An arginine on a helix of the hemerythrin domain-containing protein from a Fulvivirga species is the landmark of this target's site, where side chains from three parts of a nanobody converge. Nothing here is measured: the structures are computed, and each change is judged by how a predictive model rates the interface.

Target sequence: MRRHPSLIPLSRFHRSILFVALMVKKNAPAIQGYPTLLEDKTAYAFDFYNEKLKKHFEVEQQILFPQIAGKDQALDELIREMVQERVHLDNLFMKLQSRNVSEKQLNHLGNTLEKHIRKEERIFFQKIQQVFTSEELDQLKL

Starting nanobody: QVQLQESGGGLVQAGGSLRLSCAASGSSIRNIAVGWYRQAPGKQREFVAISYGGLTLYAGSVKGRFTISRDNAKNTVYLQMNSLEPEDTAVYYCNVYINGVDYWGQGTQVTVSA

This is the structural model for those sequences.
Amino acid sequence: MRRHPSLIPLSRFHRSILFVALMVKKNAPAIQGYPTLLEDKTAYAFDFYNEKLKKHFEVEQQILFPQIAGKDQALDELIREMVQERVHLDNLFMKLQSRNVSEKQLNHLGNTLEKHIRKEERIFFQKIQQVFTSEELDQLKL
Amino acid sequence: QVQLQESGGGLVQAGGSLRLSCAASGSSIRNIAVGWYRQAPGKQREFVAISYGGLTLYAGSVKGRFTISRDNAKNTVYLQMNSLEPEDTAVYYCNVYINGVDYWGQGTQVTVSA
């Protein structure tokens, strides 16, 4: 199922999130201009969270979710799951503030973030498009 | 051990108001997701409201009529229900999510008569 135009801007940013998740993992590729040392990866992840990721999550939670909630019980359960996963992710990112994180902890954050975003794209956004008509999705205010 | 105790349910006429409370013990509700669900006879439990980190989210059927709030100092979650309709009749459950585990209260009955 192709991504509905109203959701495309969010999906484009999800690609950026997936790249960050990749680059903070233990087996991240060596790419010039991107961090390779644990301390640099930690700063990179924390800065991305504070500068971009929190705002993206706020847009989804405060603007998208209220417009889609209450129409379908399975979709509402997915919304609840997304919120609970965001609580966990927020806690993982906040641990980076101390800069005292192990490679294992940062790798776990990367894997957890990736799983969350892929679930959002492959399951959650797909369910939204199954529950709502194209015309209803045209009316989303994002 | 986390325990949730709902209160404030009862019988009310359409158009009326009720305020539900959920007292939590055994863990702080600070910095966790808290919510309300309801289950009408013969239906599955359905989402009503969630609160997390200043964010509130409502089911479409209750948006504008219901308000979730919390008092972290009292470790209590509230649901203010206004402009009640017979379709709001259900058992209302408080929910918190801690360390991968959902905790539920025993529920409080809300009955809205025409």

Numbering runs sequentially along each chain, without an antibody scheme, and every change is in the binder. The arginine, target R80, initially meets the binder's framework Y37, CDR2 I50 and CDR3 D102.

Problem. What happens when the starting design takes G54R in CDR2 and D102E in CDR3?

Solution. Predicted affinity is essentially unchanged, so the start remains the working design. Binder G54 has no stable partner, whereas R54 forms a salt bridge with target E58. Binder E102, like the shorter aspartate, pairs with target R80 and hydrogen-bonds to target Q84. An added salt bridge need not bring a net gain.

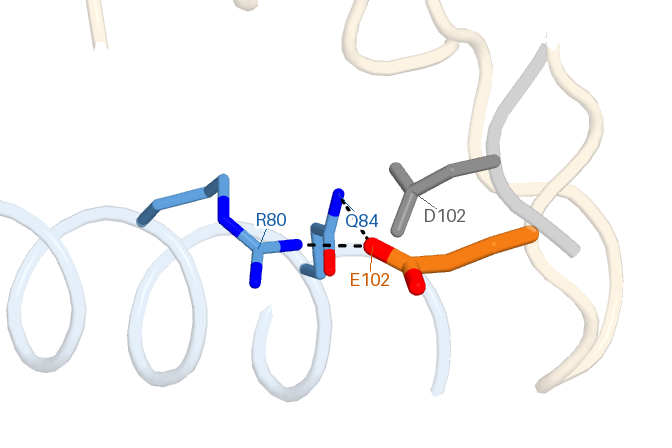
D102E is shown with the old side chain in gray, the new one in orange, and target R80 and Q84 in blue. In every panel, a dashed line is a polar contact in that particular model; the text follows the consensus of the predictions, so the two can differ.

Problem. How does a design with V34G in CDR1 and L57V in CDR2 compare?

Solution. It scores below the working design. Binder L57 originally rests against target F65 and P66, while binder V34 makes no lasting contact. The variant cannot be placed reliably. Valine may be too short for that hydrophobic patch, but glycine could also loosen the nanobody's fold.

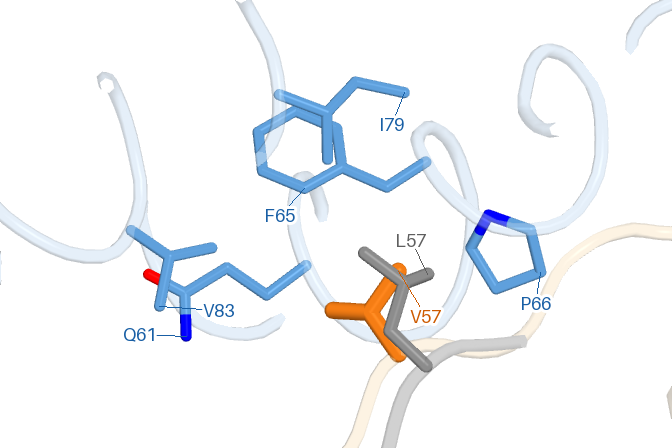
L57V appears beside target Q61, F65, P66, I79 and V83.

Problem. What does L57A do on its own?

Solution. It is predicted to impair binding severely. No dependable binding geometry emerges, but alanine lacks most of the hydrocarbon that leucine lays against target F65 and P66, so lost packing is the likely cause.

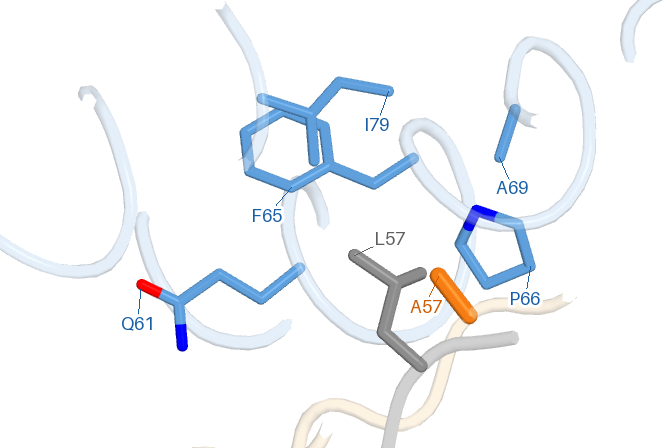
L57A is drawn with target Q61, F65, P66, A69 and I79.

Problem. How does an aromatic ring at the same position, L57F, fare?

Solution. The calculation disfavors it, and leucine stays. The variant's placement is uncertain, leaving its contacts unknown. Since phenylalanine is also hydrophobic, the patch at target F65 and P66 seems to select for shape as well.

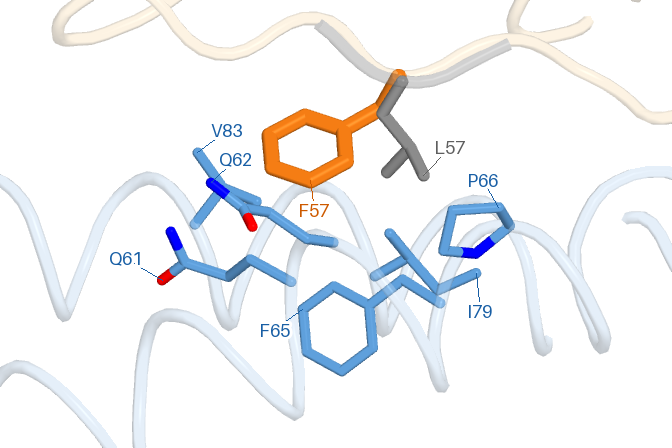
L57F is shown among target Q61, Q62, F65, P66, I79 and V83.

Problem. What follows from combining Y52E and L57Q in CDR2?

Solution. Predicted affinity is far lower. In the working design, binder Y52 lies against target V87 and hydrogen-bonds to target D90. The variant has no trustworthy pose, but glutamate could repel that aspartate, and glutamine would bring a polar amide to leucine's hydrophobic patch. Either or both may be responsible.

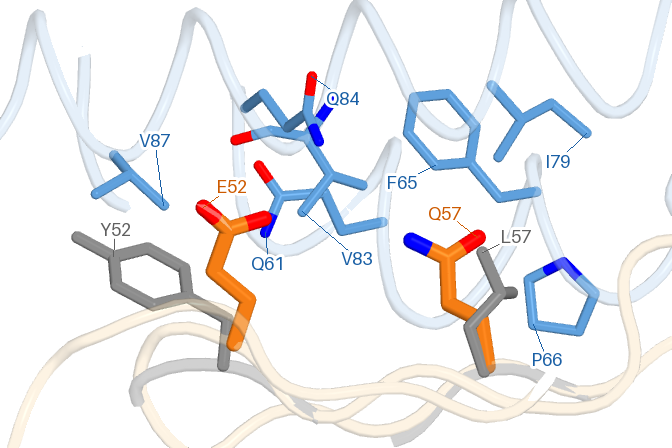
L57Q and Y52E are laid onto the earlier design's pose, with target residues including F65, P66, V83 and V87.

Problem. What is the effect of I32G in CDR1 together with D102E?

Solution. The pair is predicted to improve binding, and both changes enter the working design. Neither isoleucine nor glycine at binder position 32 steadily touches the target, and glutamate keeps aspartate's bonds to target R80 and Q84. These contacts do not explain the gain. Loop flexibility or the acid's longer reach may contribute, but neither change is isolated.

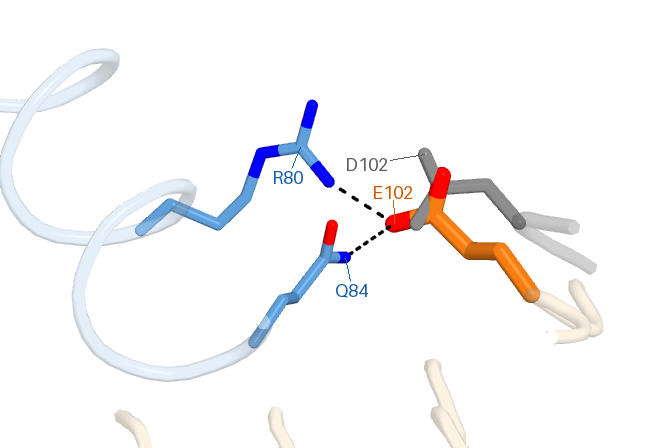
D102E is seen with target R80 and Q84.

Problem. How does this working design respond to Y52N with the reversal E102D?

Solution. The result is far inferior by the score. In the working design, binder Y52 now spreads across target V83, R86, V87 and D90, a span asparagine is probably too small to cover. The variant cannot be positioned with confidence, and shortening the acid that faces target R80 may also cost something.

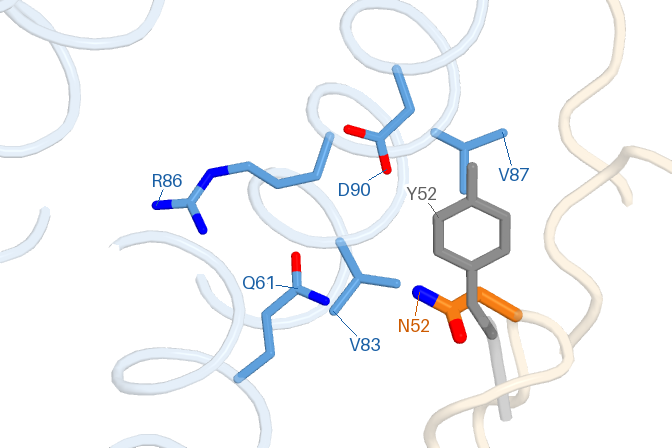
Y52N appears with target Q61, V83, R86, V87 and D90.

Problem. Where does a design carrying V34G and the CDR3 change Y97F stand?

Solution. It scores about level with the working design and is not adopted. Phenylalanine lies against target Q84 and V87 just as tyrosine does, suggesting that the hydroxyl is dispensable. Binder position 34 still has no steady partner. Its tolerance of glycine here hints that L57V drove the loss in their earlier pairing.

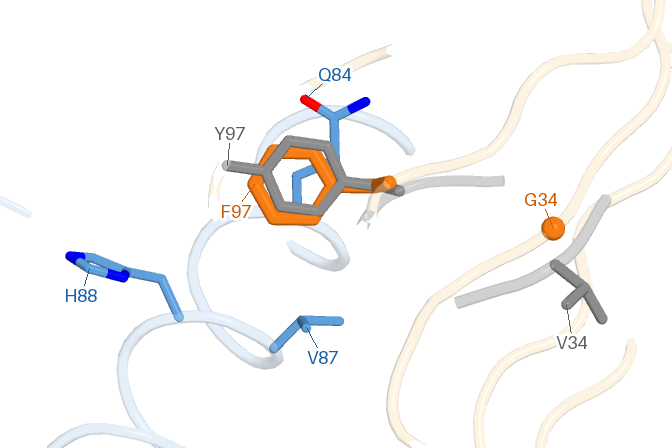
Y97F and V34G are drawn with target Q84, V87 and H88.

Problem. What comes of A33T in CDR1 plus Y58F in CDR2?

Solution. The calculation strongly disfavors them. Binder A33 only grazes target V83 and V87, and binder Y58 just brushes target A69. With no reliable pose for the variant, such light contacts leave the loss unexplained. Threonine might crowd the target helix, though the missing tyrosine hydroxyl could matter too.

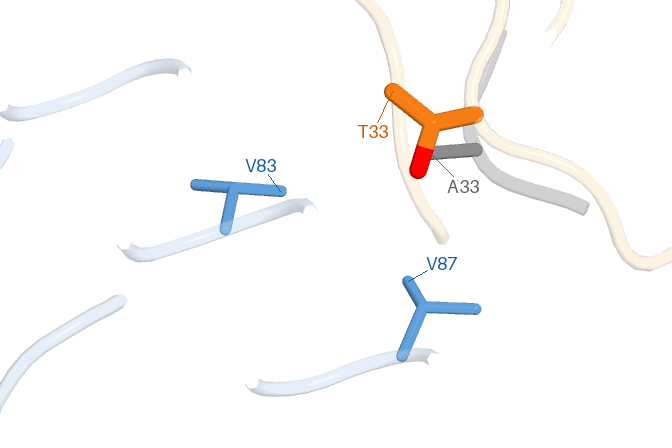
A33T is shown beside target V83 and V87.

Problem. How does the single change Y52I perform?

Solution. It scores far below the working design. The new arrangement is uncertain, but isoleucine has neither a hydroxyl for target D90 nor a broad ring to cover target V83, R86 and V87. Hydrophobicity alone appears insufficient here.

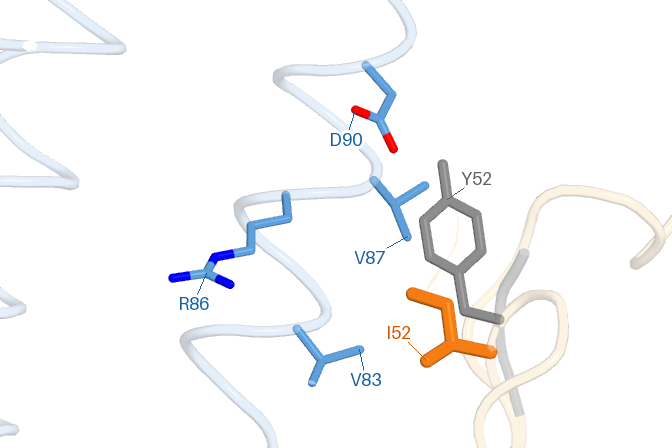
Y52I is pictured with target V83, R86, V87 and D90.

Problem. What if CDR3 receives two leucines, Y97L and E102L?

Solution. Predicted affinity falls sharply, and no convincing complex emerges. The first change removes the ring that lies on target Q84 and V87, and the second removes the carboxylate that engages target R80 and Q84. Leucine cannot replace those polar bonds, although the two changes' shares of the loss are unknown.

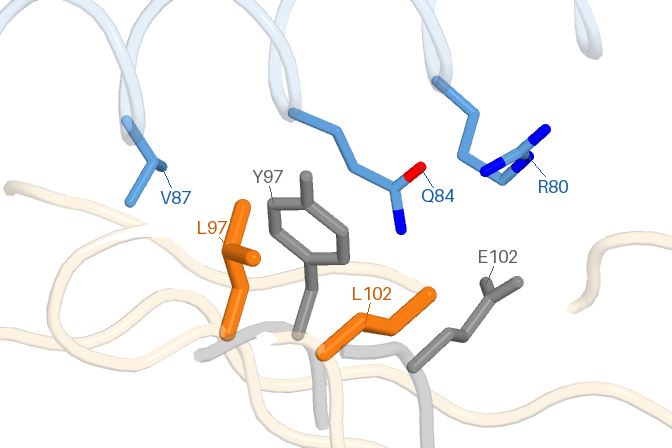
Y97L and E102L appear with target R80, Q84 and V87.

Problem. How does the calculation treat L57Y combined with Y97F?

Solution. This design is inferior by the score. Binder L57 touches target F65, P66 and A69; tyrosine keeps the first two, trades the third for target V83, and hydrogen-bonds to the backbone of target Q61. Binder I50 and L55 gain packing against target V83 and Q62, respectively, while binder F97 preserves the contacts with target Q84 and V87. The added contacts do not account for a loss. Because Y97F was tolerated earlier, the bulkier residue at binder position 57 is the likelier cause.

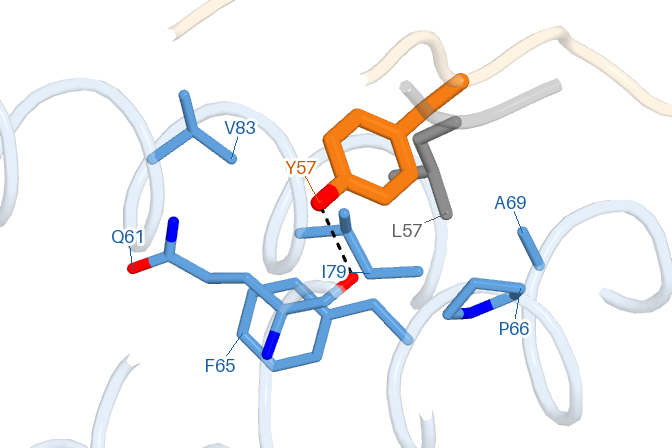
L57Y is drawn among target Q61, F65, P66, A69, I79 and V83.

Problem. What does G54R do alone, now that I32G and D102E are present?

Solution. Predicted affinity is higher, and G54R joins the working design. Glycine only skims target Q62, whereas binder R54 makes a backbone hydrogen bond to it. The salt bridge with target E58 from the earlier G54R design does not appear. Arginine may therefore help by steadying the loop rather than through its charge, with a benefit that seems to depend on the rest of the sequence.

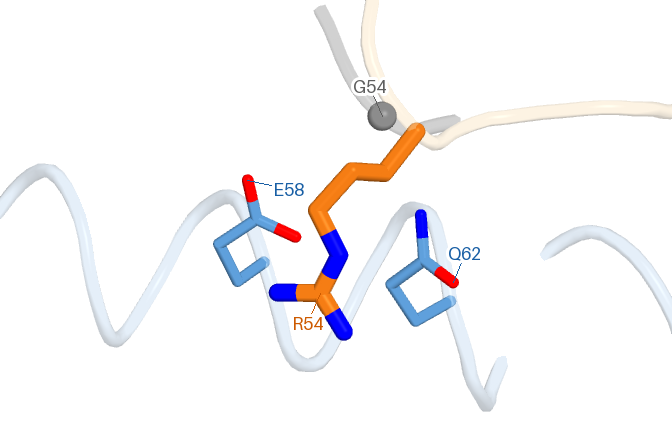
G54R is shown with target E58 and Q62.

Problem. What is the consequence of E102Y in CDR3?

Solution. It is predicted to impair binding greatly. Tyrosine retains a hydrogen bond to target Q84 and also presses against it, but the salt bridge to target R80 disappears. This single change suggests that pairing with the arginine's positive charge is the main job of binder position 102.

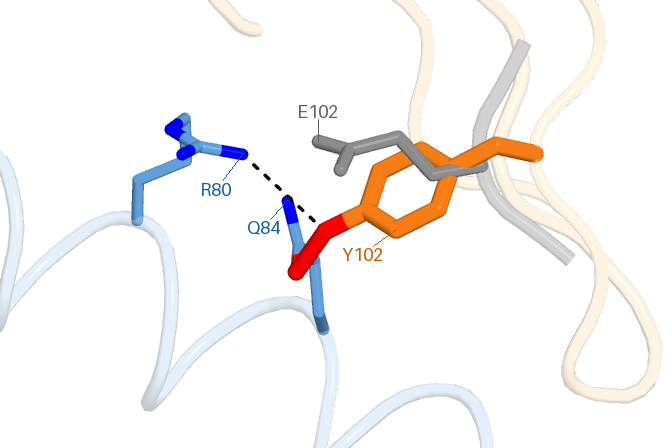
E102Y appears beside target R80 and Q84.

Problem. How do R54Y and L57I fare together in CDR2?

Solution. They score far below the working design. Binder Y54 loses the backbone hydrogen bond and scarcely reaches target Q62, while binder I57 still covers target F65 and P66. The binder's framework R45 also comes close to target R80, bringing two positive charges together. The lost bond, that repulsion and isoleucine's different branching could each contribute.

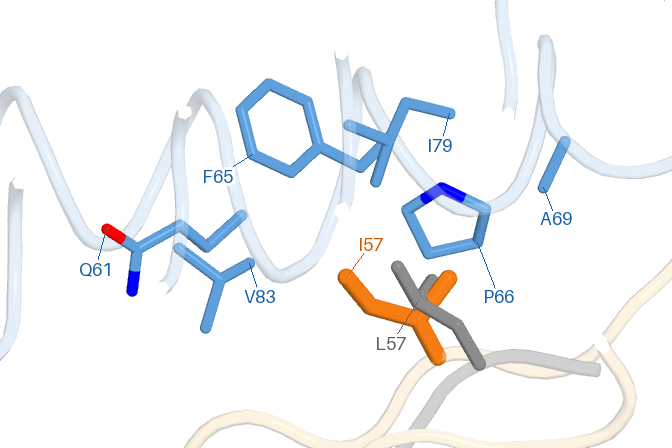
L57I is pictured with target Q61, F65, P66, A69, I79 and V83.

Problem. What results from L55I, an exchange of isomers in CDR2?

Solution. Predicted affinity is lower, so leucine stays. Binder L55 contacts both target Q61 and V83, but isoleucine keeps only the glutamine. Branching nearer the backbone probably withdraws the side chain from the hydrophobic valine.

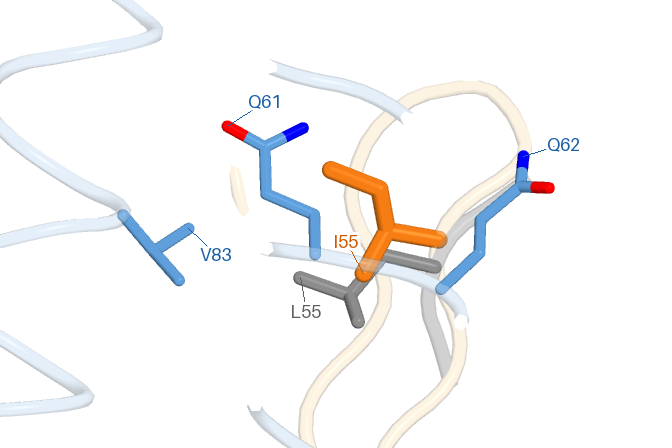
L55I is drawn with target Q61, Q62 and V83.

The best design overall carries I32G, G54R and D102E. It scores far above the start, although its predicted interface is only moderately confident.

Final sequence: QVQLQESGGGLVQAGGSLRLSCAASGSSIRNGAVGWYRQAPGKQREFVAISYGRLTLYAGSVKGRFTISRDNAKNTVYLQMNSLEPEDTAVYYCNVYINGVEYWGQGTQVTVSA

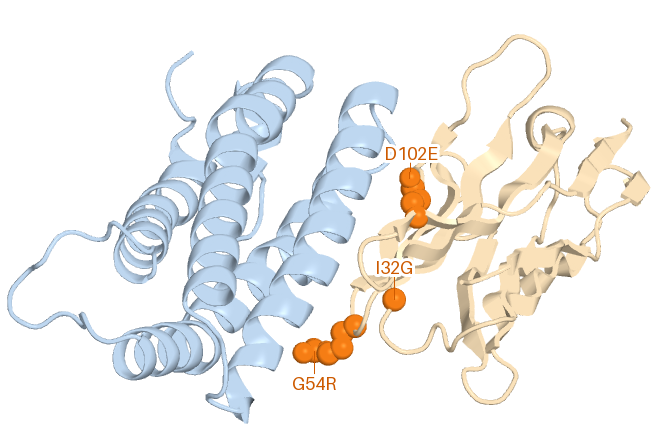
The whole final complex shows the target in pale blue and the binder in pale orange, with orange spheres marking the side chains that differ from the start.

Against this target, the predictions favor an acid at binder position 102, glutamate in the best design, to engage target R80 and Q84. Binder Y37 and I50 pack around that arginine, and binder F47 meets target D76, though these three are untested. Along the same helix, the calculation prefers tyrosine at binder position 52 to cover target V83 and V87 and hydrogen-bond to target D90. Either tyrosine or phenylalanine appears acceptable at binder position 97, against target Q84 and V87.

Elsewhere in the binder's CDR2, the predictions favor leucine at 57 for target F65 and P66, leucine at 55 to span target Q61 and V83, and, in the final background, arginine at 54 with its backbone hydrogen bond to target Q62. They argue against removing the acid opposite target R80, bringing positive charge near it, giving up the ring and hydroxyl of binder Y52, or reshaping either leucine, even with another hydrophobic residue.